This site on a cotton (Gossypium) histidine-containing phosphotransfer protein posed a problem of mixed chemistry. Its helices expose aliphatic side chains among acidic, basic and polar ones, so an antibody had to cover greasy surface without stranding the neighbouring charges. All structures and effects on binding described here were computed, with interfaces judged by a structure predictor rather than measured.

Target: MYFKDSTAFLETIEEAMKTIPIDSIIVDNILHQLKGSSASVGANKVLKEVNKITRQVLGKGNLEGTKASILKLRKEYDSFKAKLEPYFQANSVAQVK

Starting antibody Fv: VH: QVQLKESGPGLVAPSQSLSITCTVSGFSLADAYVNWVRQPPGKGLEWLGMIWPDGNTYYNSALKSRLSISKDNSKSQVFLKMNSLHTDDTARYYCARDFFSLMQYWGQGTTLTVSS VL: DIQMTQSPASLSASVGETVTITCRASGNDDGDVAWYQQKQGKSPQLLVYYVDNLKDGVPSRFSGSGSGTQYSLKINSLQPEDFGSYYCQHNNGITNTFGGGTKLEIK

Co-folded model of the target and the binder:
Amino acid sequence: MYFKDSTAFLETIEEAMKTIPIDSIIVDNILHQLKGSSASVGANKVLKEVNKITRQVLGKGNLEGTKASILKLRKEYDSFKAKLEPYFQANSVAQVK
Amino acid sequence: QVQLKESGPGLVAPSQSLSITCTVSGFSLADAYVNWVRQPPGKGLEWLGMIWPDGNTYYNSALKSRLSISKDNSKSQVFLKMNSLHTDDTARYYCARDFFSLMQYWGQGTTLTVSS
Amino acid sequence: DIQMTQSPASLSASVGETVTITCRASGNDDGDVAWYQQKQGKSPQLLVYYVDNLKDGVPSRFSGSGSGTQYSLKINSLQPEDFGSYYCQHNNGITNTFGGGTKLEIK
């Protein structure tokens, strides 16, 4: 559940950044969802990048800096997923959401 | 206009339970993150917990065993319940709407006095 | 849980002075630090978000700074309306922790 839901959230925020003006309600909800889910499963490097993006969307960060942070979020997420998704499946803990 | 207003019993005896209601307007609770914060007289702010759009709740770990937050989206109401009250629970209780993890809109607060 | 140690607990200053309030976080998670102002008898109001960004309508004499575990709120050219209490807050979307507060009194 975490990896399926979080992959969908990542795809949605990546797509949302192509739209001007950015829909802040959608972005706020996605960032909250990623923060909560990543904290719940201990994905601290993913959480760190989500916090950086939140800061940049509300702060005075530029578009290129925000795009770079989203690319790094994807990289950290993919690394976490590669390491741990088989582990979740092997333990048969399907409701770890 | 985003607005939040707390209402509660004002005075409660020790060992009883508290129920405070936050009534909101100008936004949909189905899309909103709402926090509860309290402030004892002459003291600082203490975060109690929050409720998410999907109904998930998170609490201050020191108080978690006594707290329950719930909501009714159709009534635009968020509820705080606290069990086993002590005189130390005397405080002003606030609800606040969270946007981008920031408490940007606050109610006026309601005072609870816990006294025998 | 991150704890926020705020100092000083109280501060007296004259109009026109510059004051600085500090917060120390018990750990570094690159988290969101915000500052709130509370005037006597009123609800708290957000002043500064994500360390150094002023909320719309906040005078430019306020500024936030910091990184790692050390954060500050600075008020240049103190005005009478700045009297009140100030709170730092750490937030990561799940955990919220306020500092103990600073009562700012005008001499």

Numbering is sequential along each chain. Antibody residues are marked heavy-chain or light-chain; all others are the target's.

## Heavy-chain 101

Heavy-chain S101→V replaced a CDR-H3 serine that hydrogen-bonded to H32 and K35. The variant was a poorer predicted binder than the starting design. It could not be placed reliably, perhaps because valine has no hydroxyl to offer these polar neighbours.

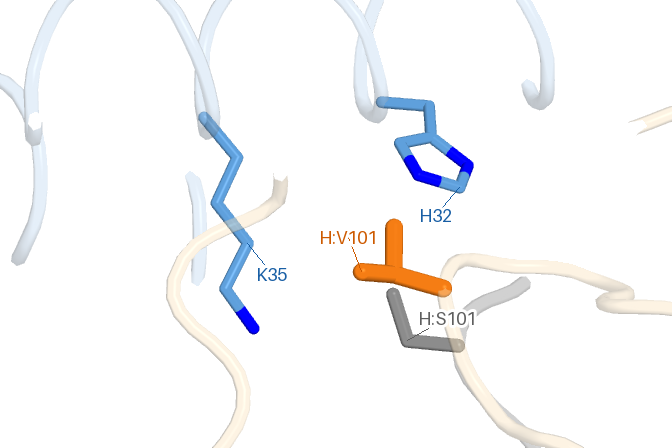
Heavy-chain S101→V beside H32 and K35, with the old side chain gray, the new one orange and target residues blue. Here and below, any dashes link polar atoms that lie close in one sampled model; the text counts only contacts that most of the models share.

## Around L58

Light-chain Y50→R replaced a CDR-L2 ring lying against T54, R55 and L58. With it came heavy-chain L102→N, which had grazed L58, and light-chain N92→T, which had grazed K35 and N51. The modelled interface deteriorated sharply. No dependable pose emerged; arginine facing R55 might be repelled, but its effect was not isolated.

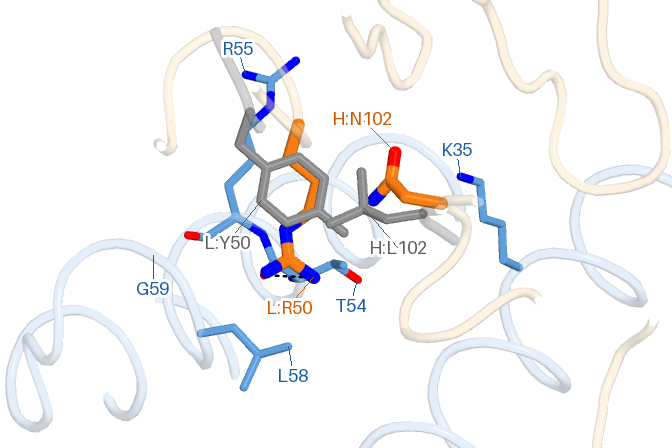
Light-chain Y50→R and heavy-chain L102→N near K35, T54, R55 and L58.

## The CDR-H3 tip

Heavy-chain F100 nestled among S24, V27, D28, L31, T54, V57 and L58, its backbone hydrogen-bonded to D28. Heavy-chain F100→L was combined with heavy-chain S101→D, beside H32 and K35, and light-chain D52→Y, which had no steady partner. The predicted loss was large. Placement was uncertain, though leucine plausibly underfilled the hollow between the helices.

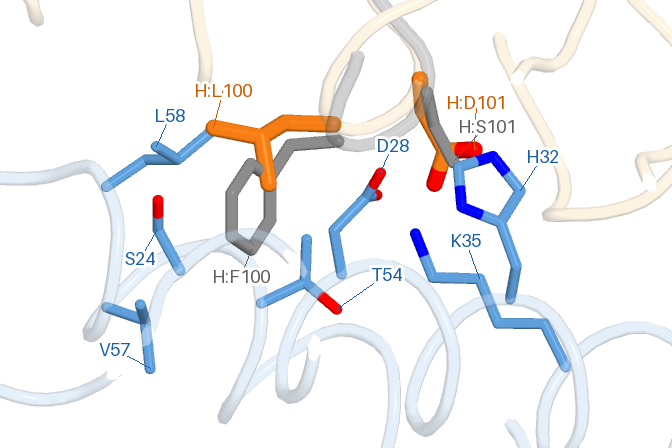
Heavy-chain F100→L and S101→D, overlaid on the earlier pose, near D28, H32, K35 and L58.

## Light-chain 53

Light-chain N53→E altered a CDR-L2 residue that brushed G59 and K60. It was predicted to be harmless but no improvement, and was not kept. The glutamate leaned on R55, which also gained a salt bridge with light-chain D52. Such exposed charge pairs may barely repay the water they displace.

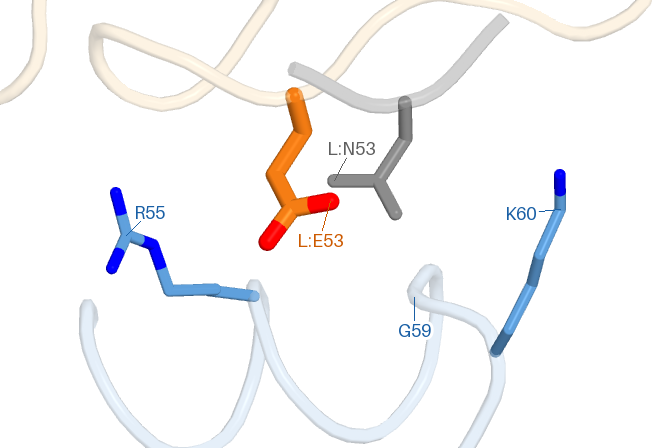
Light-chain N53→E with R55, G59 and K60.

## Across the light-chain loops

Light-chain Y50→R again replaced the ring on T54, R55 and L58, now with light-chain D30→N, which had rested on K48, and light-chain G93→T, which had skimmed K35. The combination was predicted to be damaging. Its geometry was unresolved, but losing an acid and adding a base probably suited this basic flank poorly.

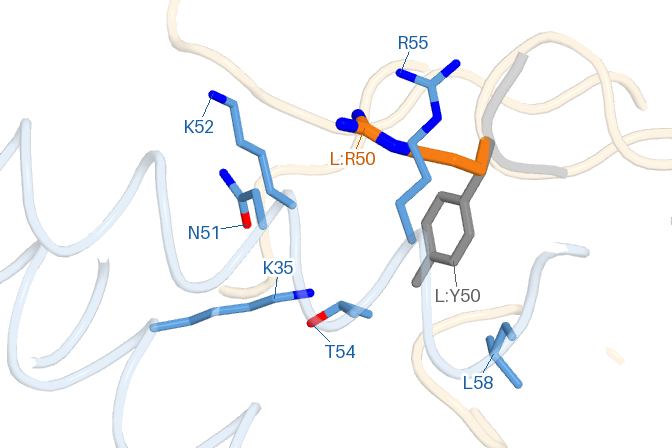
Light-chain Y50→R, overlaid on the earlier pose, near T54, R55 and L58.

## CDR-H2 with CDR-H3

Heavy-chain W52→L removed an indole covering H32 and G36, heavy-chain F100→N removed the ring between the helices, and heavy-chain D54→L changed a residue without steady contacts. This was a far poorer predicted binder. It lacked a credible pose, possibly because broad aromatic surfaces were gone and a polar amide faced aliphatic walls.

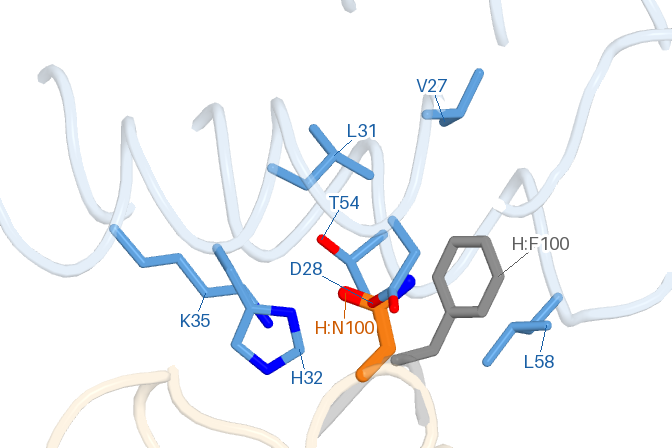
Heavy-chain F100→N, overlaid on the earlier pose, near V27, L31, T54 and L58.

## Heavy-chain 99

Heavy-chain F99→Y added a hydroxyl to the CDR-H3 ring resting on D28. The modelled interface deteriorated severely, and no trustworthy arrangement remained. The hydroxyl may have lacked room, but the original contact does not explain so large an effect.

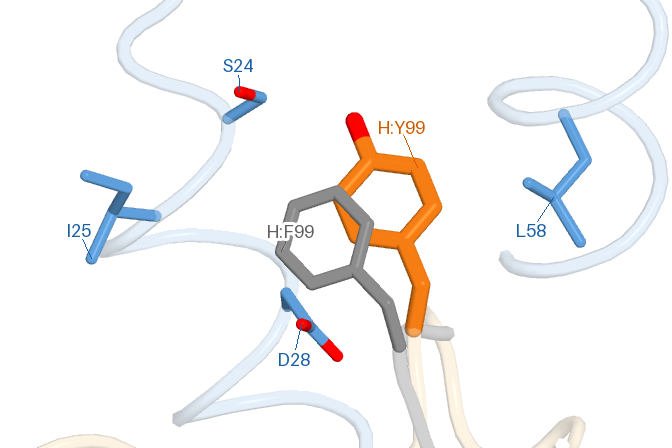
Heavy-chain F99→Y with S24, I25, D28 and L58.

## CDR-H3 with light-chain 92

Heavy-chain F100→Y changed the ring in the hollow, heavy-chain S101→L the serine bonded to H32 and K35, and light-chain N92→D a marginal neighbour of K35 and N51. Together they were predicted to be very harmful. The pose was doubtful; burying a hydroxyl among aliphatic groups and losing the serine's bonds could both have contributed.

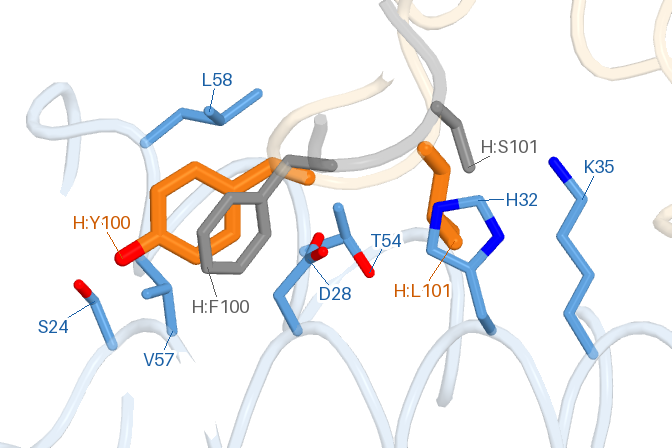
Heavy-chain F100→Y and S101→L near D28, H32, K35 and L58.

## The adjacent phenylalanines

Heavy-chain F99→V and F100→S shrank the rings on D28 and in the hollow, while light-chain G93→E added an acid where glycine had skimmed K35. A large predicted loss followed, with no settled placement. The smaller side chains presumably left much of the hydrophobic surface uncovered.

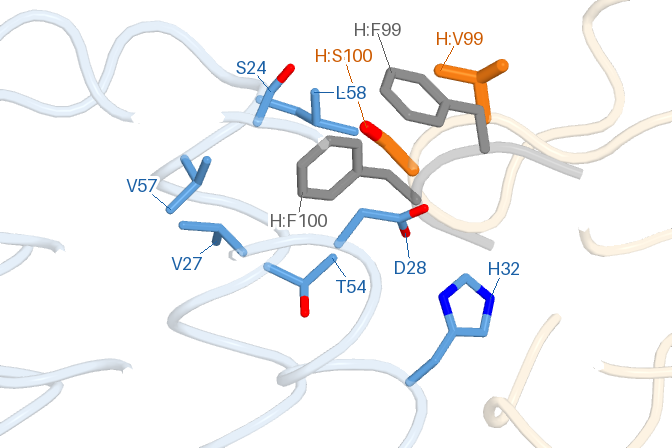
Heavy-chain F99→V and F100→S, overlaid on the earlier pose, near V27, D28, V57 and L58.

## Light-chain 49

Light-chain Y49→I replaced a framework tyrosine that lay against L58 and hydrogen-bonded to its backbone. This alone was predicted to be highly damaging. No convincing complex was modelled, probably because isoleucine, although hydrophobic, supplies neither the ring's reach nor its hydroxyl.

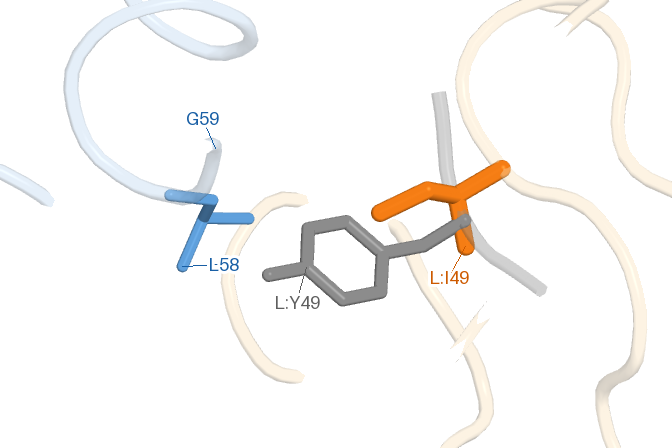
Light-chain Y49→I beside L58 and G59.

## Heavy-chain aromatics with light-chain 53

Heavy-chain W52→S removed the cover over H32 and G36, heavy-chain F100→I put a branched side chain in the hollow, and light-chain N53→D changed the residue brushing G59 and K60. The variant was a much poorer predicted binder. Its contacts could not be established, but lost aromatic packing was again a plausible cause.

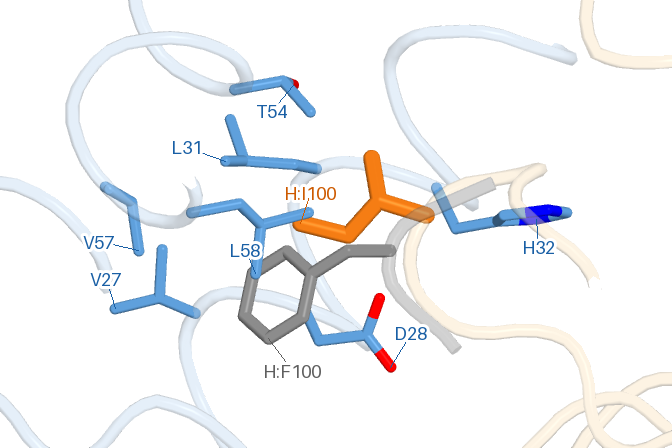
Heavy-chain F100→I near V27, L31, T54, V57 and L58.

## Light-chain 94

Light-chain I94→R replaced a CDR-L3 side chain touching A39. The predicted gain was large, and this variant became the running best. Arginine lay against G36 instead, while heavy-chain W52 now rested on Q33. Glycine leaves the helix backbone accessible, which may suit a long, flexible side chain, although no new salt bridge or hydrogen bond explained the size of the gain.

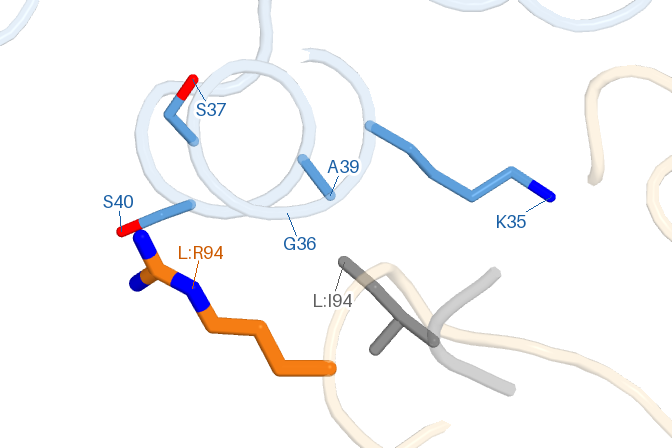
Light-chain I94→R with K35, G36, S37, A39 and S40.

## CDR-L3 with heavy-chain 52

Light-chain R94→I restored isoleucine at the position touching G36. It came with light-chain N91→D, a slight contact of K35, and heavy-chain W52→Y, which had rested on Q33. Relative to the running best, the modelled interface deteriorated greatly and could not be positioned reliably. Giving up the arginine probably contributed, given its effect alone.

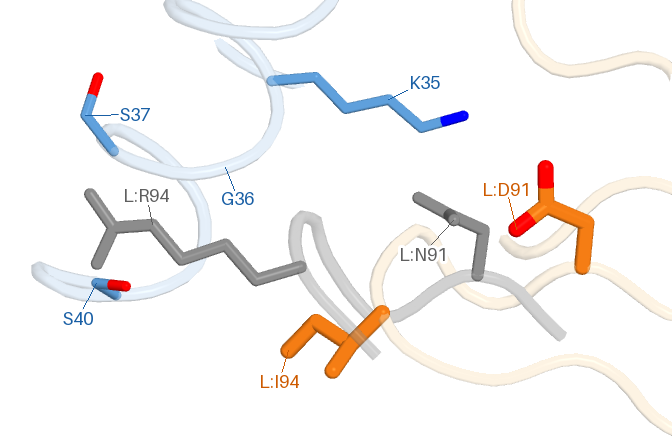
Light-chain R94→I and N91→D near K35, G36, S37 and S40.

## The periphery

Heavy-chain Q104→S shortened a residue that grazed L58, while light-chain D29→I and K55→E changed residues with no steady target contact. The set was predicted to be advantageous, and all three entered the running best. None of the new side chains held a steady contact, but K35 exchanged packing against heavy-chain S101 for packing against light-chain N91. The benefit may have been indirect, through loop positioning, and cannot be assigned to one replacement.

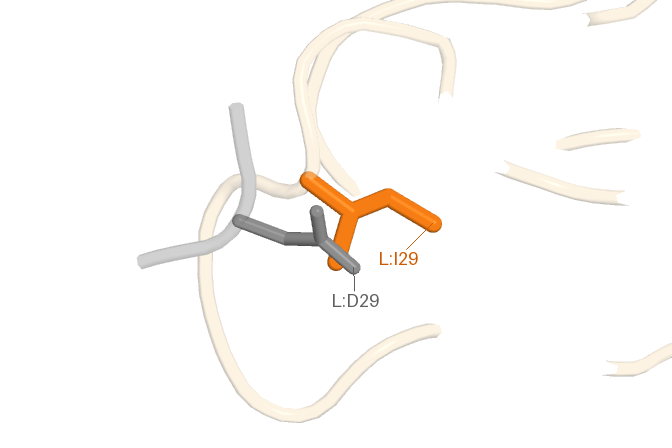
Light-chain D29→I, with no target residue close enough to draw.

## Heavy-chain 33 and 100 with light-chain 91

Heavy-chain Y33→F removed the hydroxyl from a CDR-H1 residue that hydrogen-bonded to N29 and lay against N29 and H32. Heavy-chain F100→P replaced the ring in the hollow, and light-chain N91→S shortened the residue against K35. The predicted loss was severe, leaving no credible pose. Proline lacks an amide hydrogen and constrains the loop, so it may have disrupted the backbone bond to D28 as well as the packing.

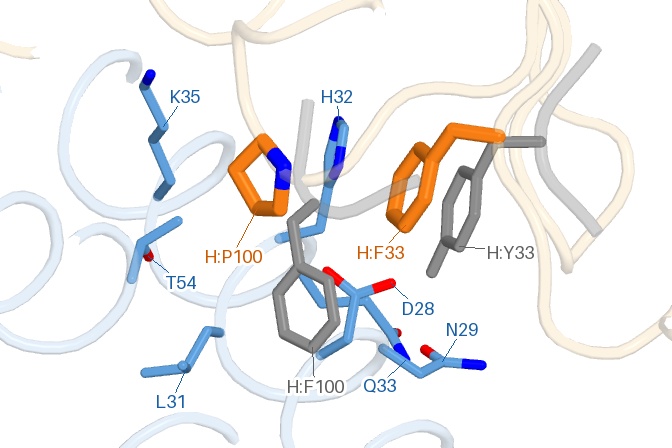
Heavy-chain F100→P and Y33→F near D28, N29, L31 and H32.

## Light-chain 56

Light-chain D56→E lengthened a CDR-L2 acid that brushed K60. It was predicted to be tolerated, without benefit, and the running best stood. Glutamate touched K60 just as lightly, suggesting that length mattered little at this edge.

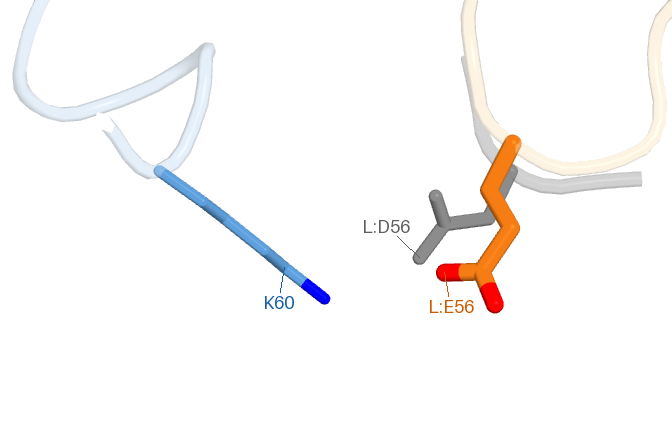
Light-chain D56→E beside K60.

## What the predictions favor

The best design carried light-chain I94→R, D29→I and K55→E with heavy-chain Q104→S. It was a far better predicted binder than the start, with a confidently modelled interface.

Final design: VH: QVQLKESGPGLVAPSQSLSITCTVSGFSLADAYVNWVRQPPGKGLEWLGMIWPDGNTYYNSALKSRLSISKDNSKSQVFLKMNSLHTDDTARYYCARDFFSLMSYWGQGTTLTVSS VL: DIQMTQSPASLSASVGETVTITCRASGNIDGDVAWYQQKQGKSPQLLVYYVDNLEDGVPSRFSGSGSGTQYSLKINSLQPEDFGSYYCQHNNGRTNTFGGGTKLEIK

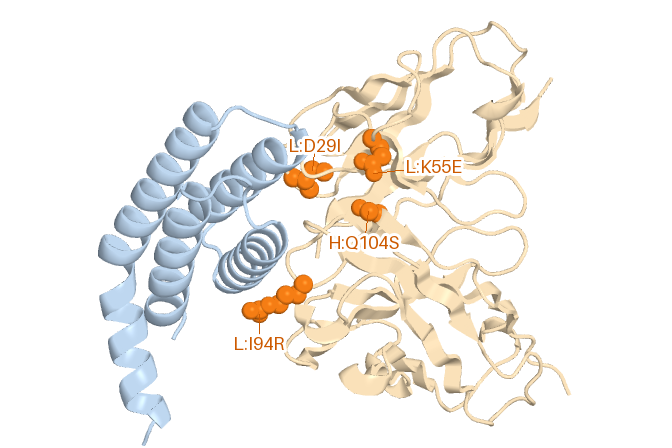
The final complex, with the target pale blue, the antibody pale orange and side chains differing from the start as orange spheres.

The predictions favor phenylalanine at heavy-chain 100, filling the hollow lined by V27, L31, V57 and L58 while its backbone bonds to D28. Every variant altering it fared badly, though each carried other replacements. The same caveat applies to keeping heavy-chain Y33 and W52 around N29, H32 and Q33, and light-chain Y50 against T54 and R55.

Single replacements gave firmer support to phenylalanine at heavy-chain 99, tyrosine at light-chain 49, serine over valine at heavy-chain 101, and arginine over isoleucine at light-chain 94. Two acids were never varied but held their modelled partners: heavy-chain D98 hydrogen-bonded to H32, and light-chain D32 formed a salt bridge with K35.

Adding or lengthening acids near R55 and K60 brought no predicted gain. The changes to avoid appear to be shrinking the central aromatics, adding hydroxyls to the CDR-H3 phenylalanines, and placing arginine opposite R55.